# Mutants of a minibinder against 2-oxoglutarate ferredoxin oxidoreductase subunit gamma

The binder covered an exposed strand of the target, a neighbouring helix and a loop bearing aromatic side chains. The target was 2-oxoglutarate ferredoxin oxidoreductase subunit gamma from unclassified Candidatus Bathyarchaeota, and the sequence used may represent one domain. The 94-residue binder paired its first strand with the exposed strand and laid two helices and a long loop over the adjacent surface. All structures and binding outcomes were predicted by computation, and none came from an assay.

Target sequence: MTKTEIRICGLGGQGVILAGQILGKAAIYDGKNAVQTQGYGAEARGSAAKSEVIMSEDKIGFPFVRKCDVLIIMNQEAVEKNTVDLKQNGVLLVDSSTVKEIPKIKAKVIKVPATENAEKLFGAKIYANMIMLGALIEATCMVSEKAVEKAIEDSVGKENAKINKQAYKKGKELLKCSFTNQE

Starting binder, the initial working design: GRKRKRRKPLRFTLNVFTRVPEDEDEDEDFFEMDDLEAMFEALIDFFEDEGMSDEVAEEAAKEVLEALKEFNRLRKGMRGLVHFTYTLEVEEEE

Predicted starting complex, target first:
């Protein structure tokens, strides 16, 4: 039974908080426990924003993430500050549309052109968070697809669920051929 | 001495997502509280790393610790899917 610590970071307005909340809900739909945390004021001012999730099949002791197993970065400015908190041999996912330079790290680096695909396929940059979430789930299998899709519906409402689920699925597709889920 | 830098109000939200089985033991805590002093010190260190002064970090840690205790208490009367939200606001004093 493993505890997984995830940090999602970017700028306010990139849907970082929503992605973390969806992940937390997905965990309980799969029978796990989760604590999701966020820095509220930073998002409101267009400064750095982050959302963190701890999920575990067991009880959770310390409620905050200090070092993460998985780090998702959606803007260049978040790279230097946050990569120092990624565990060795962890997983780094970056939105390659917005992140161009990554320091040397002892981690698996996955690049996903999420913002580019959000604009091109779904008409708005705001769907980049769902594309990154799809890539996260494909890379880690930390929660089931059914749990994530239900969590998306419950978080964005029925009228927005279709497009957000499509963006999520596109994120999984963008990664599927380049990761261990090739079957 | 040491200078105090005025800081913006800090706001943190904790969302706890858990499932409480119908046969859950009434005495079972969700957050492990076996070593409160260690938890308190870890919370202080966390908030200092987030940029709070020592005094603000200690106050934030106290508030979070009380929120975790309160969740453990409230959880004992709950069953099924539980979503609990706690928001912490702190500001450095001049």
């Amino acid at each position: 039974m493993t505890k997984t610590e995830i940090r999602i970071c970017g700028l306010g307005g990139q849907g970082v908080i929503l992605a973390g909340q969806i992940l937390g809900k997905a965990a309980i739909y799969d029978g796990k426990n989760a604590v999701q945390t966020q820095g509220y004021g930073a998002e409101a001012r267009g400064s750095a924003a982050k959302s963190e999730v701890i999920m575990s099949e067991d009880k959770i002791g310390f409620p905050f993430v200090r070092k993460c197993d998985v780090l998702i970065i959606m803007n260049q400015e978040a790279v230097e500050k946050n990569t120092v908190d990624l565990k060795q041999n962890g997983v780094l996912l970056v939105d390659s549309s917005t992140v161009k330079e990554i320091p040397k790290i002892k981690a698996k680096v996955i690049k996903v052109p999420a913002t580019e695909n959000a604009e091109k396929l779904f008409g708005a940059k705001i769907y980049a968070n769902m594309i990154m979430l799809g890539a996260l789930i494909e890379a880690t299998c930390m929660v089931s697809e059914k749990a994530v899709e239900k969590a998306i519906e419950d978080s964005v409402g029925k009228e927005n669920a279709k497009i957000n689920k499509q963006a999520y699925k596109k994120g999984k597709e963008l990664l599927k051929c380049s990761f261990t889920n090739q079957e | 001495g040491r200078k105090r830098k005025r800081r913006k109000p800090l706001r943190f939200t904790l969302n706890v997502f858990t499932r409480v089985p119908e046969d859950e033991d009434e005495d079972e805590d969700f957050f492990e509280m076996d070593d409160l002093e260690a938890m308190f010190e870890a919370l202080i260190d966390f908030f200092e790393d987030e940029g709070m002064s020592d005094e603000v970090a200690e106050e934030a840690a106290k508030e979070v610790l009380e929120a975790l205790k309160e969740f453990n208490r409230l959880r004992k009367g709950m069953r099924g899917l539980v979503h609990f939200t706690y928001t912490l606001e702190v500001e450095e004093e001049e």

## p.Val16Ile/p.Phe17Tyr

This pair probably made no real difference to predicted affinity. In the binder's first strand, Ile16 rested on target Val35 as valine had. Tyr17 kept phenylalanine's contacts with target Gly24, Lys25, Ile28 and Ala34, and its hydroxyl found no partner. The starting sequence was retained.

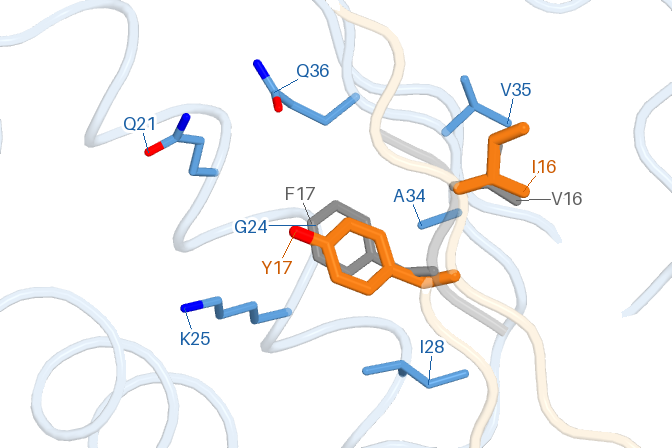
The p.Val16Ile/p.Phe17Tyr site, with old side chains in gray, new ones in orange and target residues, including Lys25, Ile28 and Val35, in blue. In every panel, a dashed line is a polar contact in that particular model; the text goes by what most predictions agree on, which may be fewer bonds.

## p.Val16Ile/p.Glu24Tyr/p.Leu43Ile

The modelled interface of this mutant was likely as good as the working design's, which was kept. Binder Ile16 only grazed target Ala34 and Val35, and loop position 24 had no lasting contact before or after. In the first helix, Ile43 held target Phe64 but lost Phe62. New contacts elsewhere may have compensated.

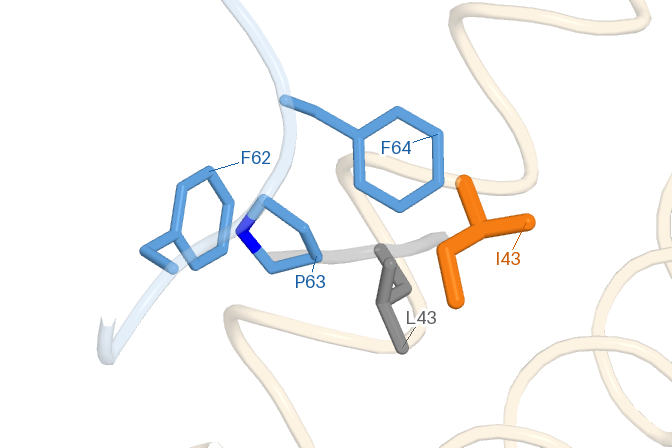
p.Leu43Ile beside target Phe62, Pro63 and Phe64.

## p.Asn15Met

Here p.Asn15Met kept predicted binding steady and was not adopted. This strand position lost its side-chain hydrogen bond and packing with target Gln36, but the bond between their backbones survived, suggesting that the side-chain contacts were dispensable.

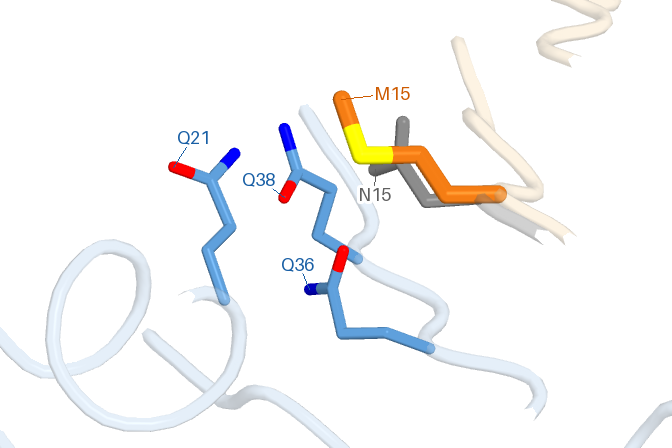
p.Asn15Met with target Gln21, Gln36 and Gln38.

## p.Phe12Val/p.Phe31Tyr/p.Val64Leu

Introduced into the working design, these mutations produced no net change in computed binding and were set aside. Binder Val12 met target Tyr40 and Phe64, whereas phenylalanine had only brushed Gln38. Binder loop residue 31 moved from target Val35 and Pro63 to Gly61, while Leu64, in the binder's second helix, stayed against target Phe64. Gains and losses may have cancelled.

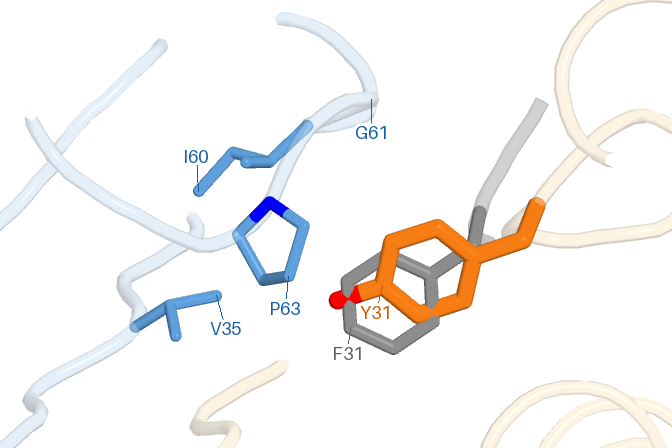
p.Phe31Tyr with target Val35, Ile60, Gly61 and Pro63.

## p.Phe17Ser

In short, p.Phe17Ser likely left predicted binding unchanged. Serine gave up the ring's packing against target Gly24, Lys25 and Ala34, keeping contact with Ile28 and the backbone bond to Ala34. The phenyl ring apparently contributed little overall, though it stayed in the working design.

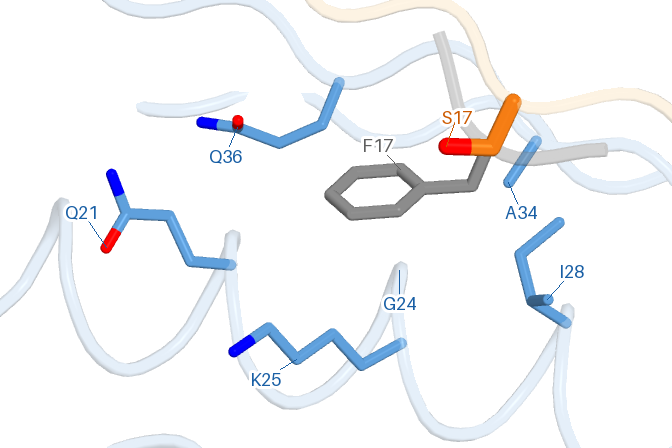
p.Phe17Ser with target Gly24, Lys25, Ile28 and Ala34.

## p.Phe17Trp

The prediction for p.Phe17Trp was a probable gain in affinity. Tryptophan preserved phenylalanine's contacts and also reached target Gln36, so the indole may have fitted better between the target's helix and strand. Elsewhere, binder Glu32 gained a backbone bond to target Gly61, although that bond had also appeared in neutral mutants. Trp17 was carried forward.

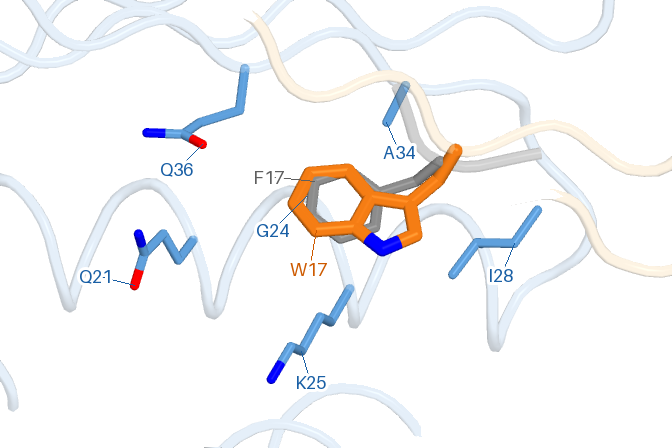
p.Phe17Trp with target Gly24, Lys25, Ile28, Ala34 and Gln36.

## p.Lys8Leu/p.Glu32Val/p.Leu43Val

This mutant's computed interface was likely on a par with that of the working design, which stayed in place. Binder Leu8 touched target Ala42 as lysine had, and binder Val32 kept the backbone bond to target Gly61, an interaction that needs no charged side chain. The shorter Val43 lost target Phe62 but held Phe64, as isoleucine had.

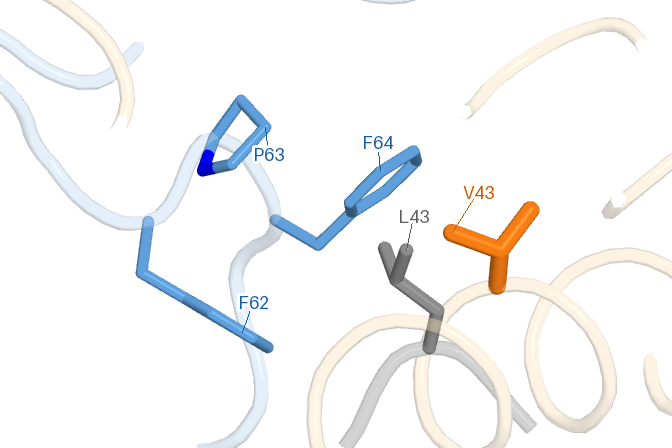
p.Leu43Val beside target Phe62, Pro63 and Phe64.

## p.Glu28Asp/p.Phe31Leu/p.Leu81Pro

Here the three mutations lowered predicted binding and were dropped. The shorter binder Asp28 lost the salt bridge to target Lys59, and Leu31 left target Val35, Gly61 and Pro63 for Ile60. Binder Pro81 still touched target Ile28, but proline lacks a backbone amide hydrogen and may have unsettled the second strand. Any of these changes could have been responsible.

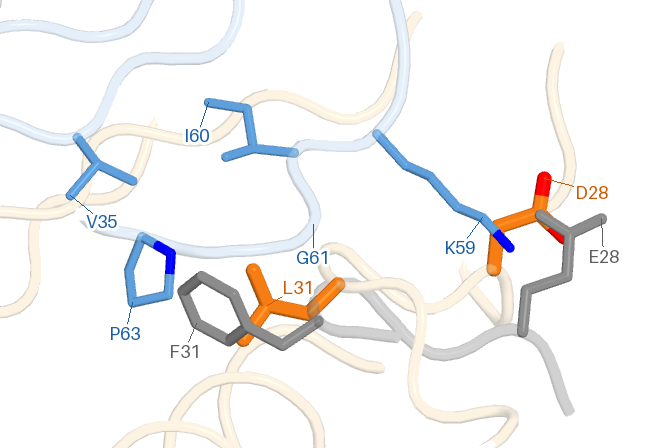
p.Glu28Asp/p.Phe31Leu with target Val35, Lys59, Ile60 and Pro63.

## p.Phe30Trp/p.Val64Ile

Placed in the working design, this pair produced a loss in modelled binding and was not kept. In the binder's loop, Trp30 stayed against target Asn33 and Lys59 but lost Ile60, while binder Ile64 met target Phe64 as valine had. The bulkier ring may have fitted poorly, though neither mutation was examined alone.

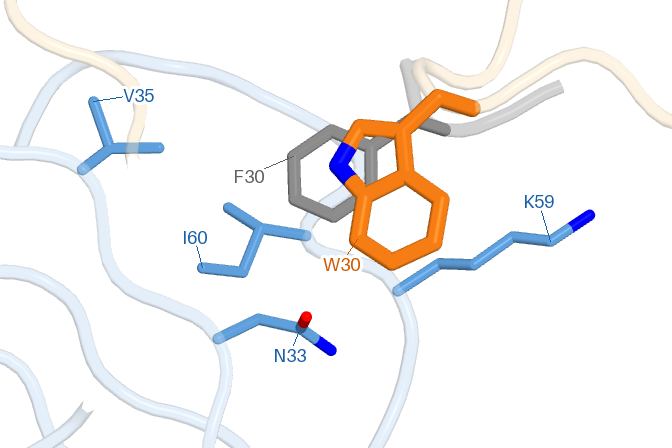
p.Phe30Trp with target Asn33, Val35, Lys59 and Ile60.

## p.Ala42Leu

In brief, p.Ala42Leu likely brought no change in predicted binding. Both side chains lay against target Phe62 from the binder's first helix, and the added bulk reached no new partner. Alanine was retained.

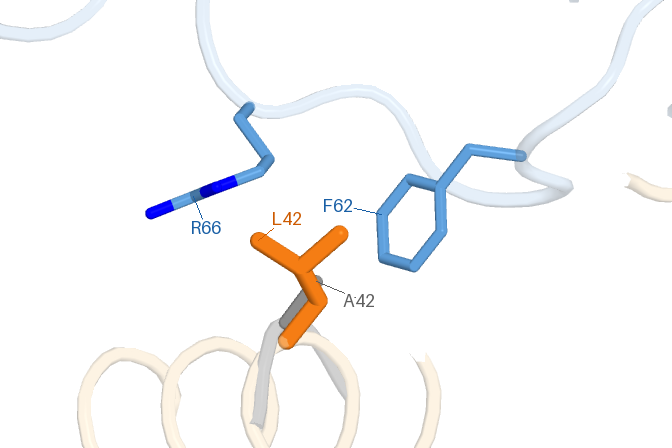
p.Ala42Leu beside target Phe62 and Arg66.

## p.Thr13Gln/p.Glu32Thr

These mutations probably caused a large loss in predicted affinity and were discarded. Binder Gln13 kept its strand pairing with target Gln38 and even added a hydrogen bond. Thr32, however, lost both the backbone bond and the packing with target Gly61, and binder Glu24 lost its salt bridge to target Lys59. A displaced binder loop was a plausible cause, but a cost from Gln13 could not be excluded.

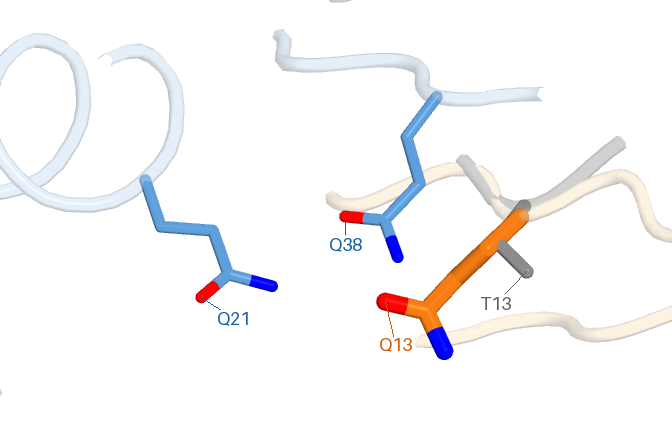
p.Thr13Gln with target Gln21 and Gln38.

## p.Phe31Tyr

With p.Phe31Tyr alone, the modelled interface was likely far worse than the working design's, and phenylalanine was kept. Tyrosine formed a hydrogen bond to the backbone of target Ile60 but left Val35 and Pro63, while binder Phe30 lost target Asn33 and Ile60. Satisfying the hydroxyl may have drawn the ring off its nonpolar seat. The same mutation had been tolerated alongside p.Phe12Val/p.Val64Leu in the starting binder, so its cost apparently depended on the surrounding sequence.

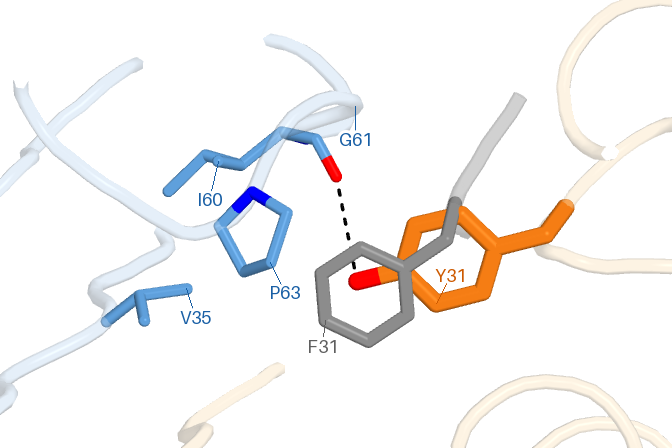
p.Phe31Tyr beside target Val35, Ile60, Gly61 and Pro63.

## p.Pro9Arg/p.Arg11Lys/p.Glu26Asp

Here the combination raised predicted binding and became the working design. Binder Pro9 had made no lasting contact, whereas Arg9 lay against target Ala42 and bonded to it backbone to backbone, so removing proline may have extended the strand pairing. Lys11 kept the backbone bond to target Tyr40. Binder position 26, previously unengaged, formed a salt bridge to target Lys59 as binder Glu24 lost its own. No single mutation could be credited.

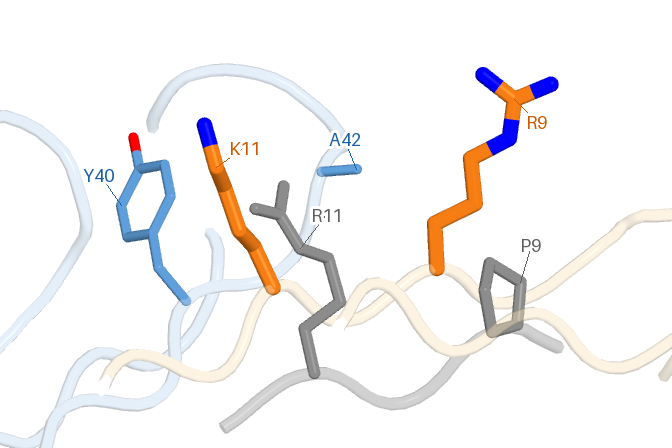
p.Pro9Arg/p.Arg11Lys with target Tyr40 and Ala42.

## p.Ala38Glu/p.Glu50Phe

Added to the working design, this pair produced a gain in computed binding and was carried forward. In the binder's first helix, Glu50 had only skimmed target Lys50, whereas Phe50 settled against target Gly39, Ala48 and Lys50. Small residues and a lysine's aliphatic stem can offer a good bed for a ring. Binder Glu38 touched target Phe62 as alanine had, and binder Asp49 gained a salt bridge to target Lys50. The two mutations' contributions were not separated.

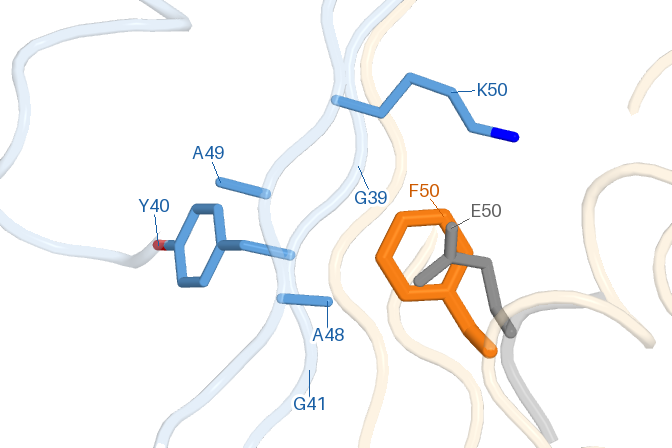
p.Glu50Phe with target Gly39, Ala48 and Lys50.

## p.Trp17Leu

In sum, p.Trp17Leu likely left predicted binding as it was, and tryptophan stayed. Leucine held target Gly24, Ile28 and Ala34 but lost Lys25 and Gln36. Binder Leu14 meanwhile gained contact with target Val35, Thr37 and Phe64, which may have made up the difference. The indole was apparently not essential in this background.

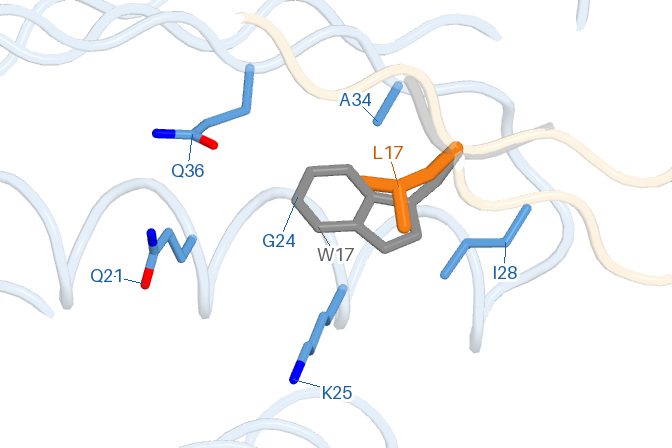
p.Trp17Leu with target Gly24, Lys25, Ile28, Ala34 and Gln36.

## p.Phe31Gln/p.Phe50Gln

The prediction for this pair was probably a large loss in affinity, and it was not adopted. Binder Gln31 lost target Val35 and Pro63 without finding a stable replacement, and Gln50 made only glancing contact around target Gly39, Ala48 and Lys50. Flexible, polar amides seemed poor substitutes for the rings, although the loss could not be divided between the sites.

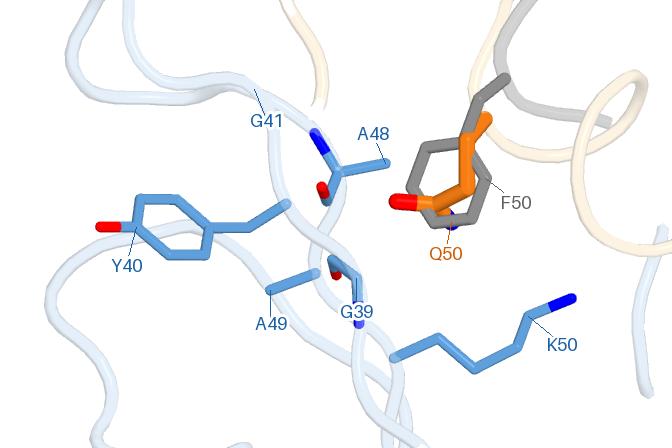
p.Phe50Gln with target Gly39, Ala48 and Lys50.

## p.Pro9Arg/p.Arg11Lys/p.Phe17Trp/p.Glu26Asp/p.Ala38Glu/p.Glu50Phe

The best design overall carried these six mutations. It was predicted to bind far better than the starting binder, and its interface was modelled with confidence.

Final sequence: GRKRKRRKRLKFTLNVWTRVPEDEDDDEDFFEMDDLEEMFEALIDFFEDFGMSDEVAEEAAKEVLEALKEFNRLRKGMRGLVHFTYTLEVEEEE

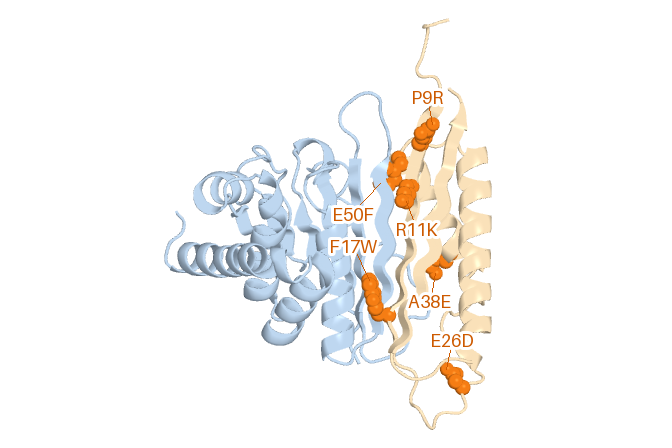
The whole final complex, with the target in pale blue, the binder in pale orange and the side chains that differ from the start as orange spheres.

## What the target wanted from a binder

The predictions favored a binder strand paired along the target's exposed edge, with backbone bonds from binder positions 9, 11, 13, 15 and 17 to target Ala42, Tyr40, Gln38, Gln36 and Ala34. At binder position 17, facing the target's helix, tryptophan surpassed phenylalanine and leucine later matched tryptophan. Serine also matched phenylalanine, so size alone did not explain the preference.

Beside the strand, the favored designs placed binder Phe31 on target Val35 and Pro63, and binder Phe30 on target Asn33, Lys59 and Ile60. The best also set binder Phe50 over target Gly39 and Ala48. Nonpolar binder residues Met39, Leu43 and Leu68 covered the target's Phe62 to Phe64 segment, with other aliphatic side chains tolerated at position 43. At the rim, acidic binder Asp45 and Asp49 complemented target Arg66, Lys50 and Lys81.

The predictions argued most directly against tyrosine at binder position 31, and leucine or glutamine there also appeared in poorer mutants. On evidence from combined mutations only, they also disfavored proline in the binder's strands, tryptophan at position 30, glutamine at position 50, and changes that loosened the binder's loop from target Lys59 to Gly61. An added hydrogen bond did not rescue predicted binding when packing in that loop was lost.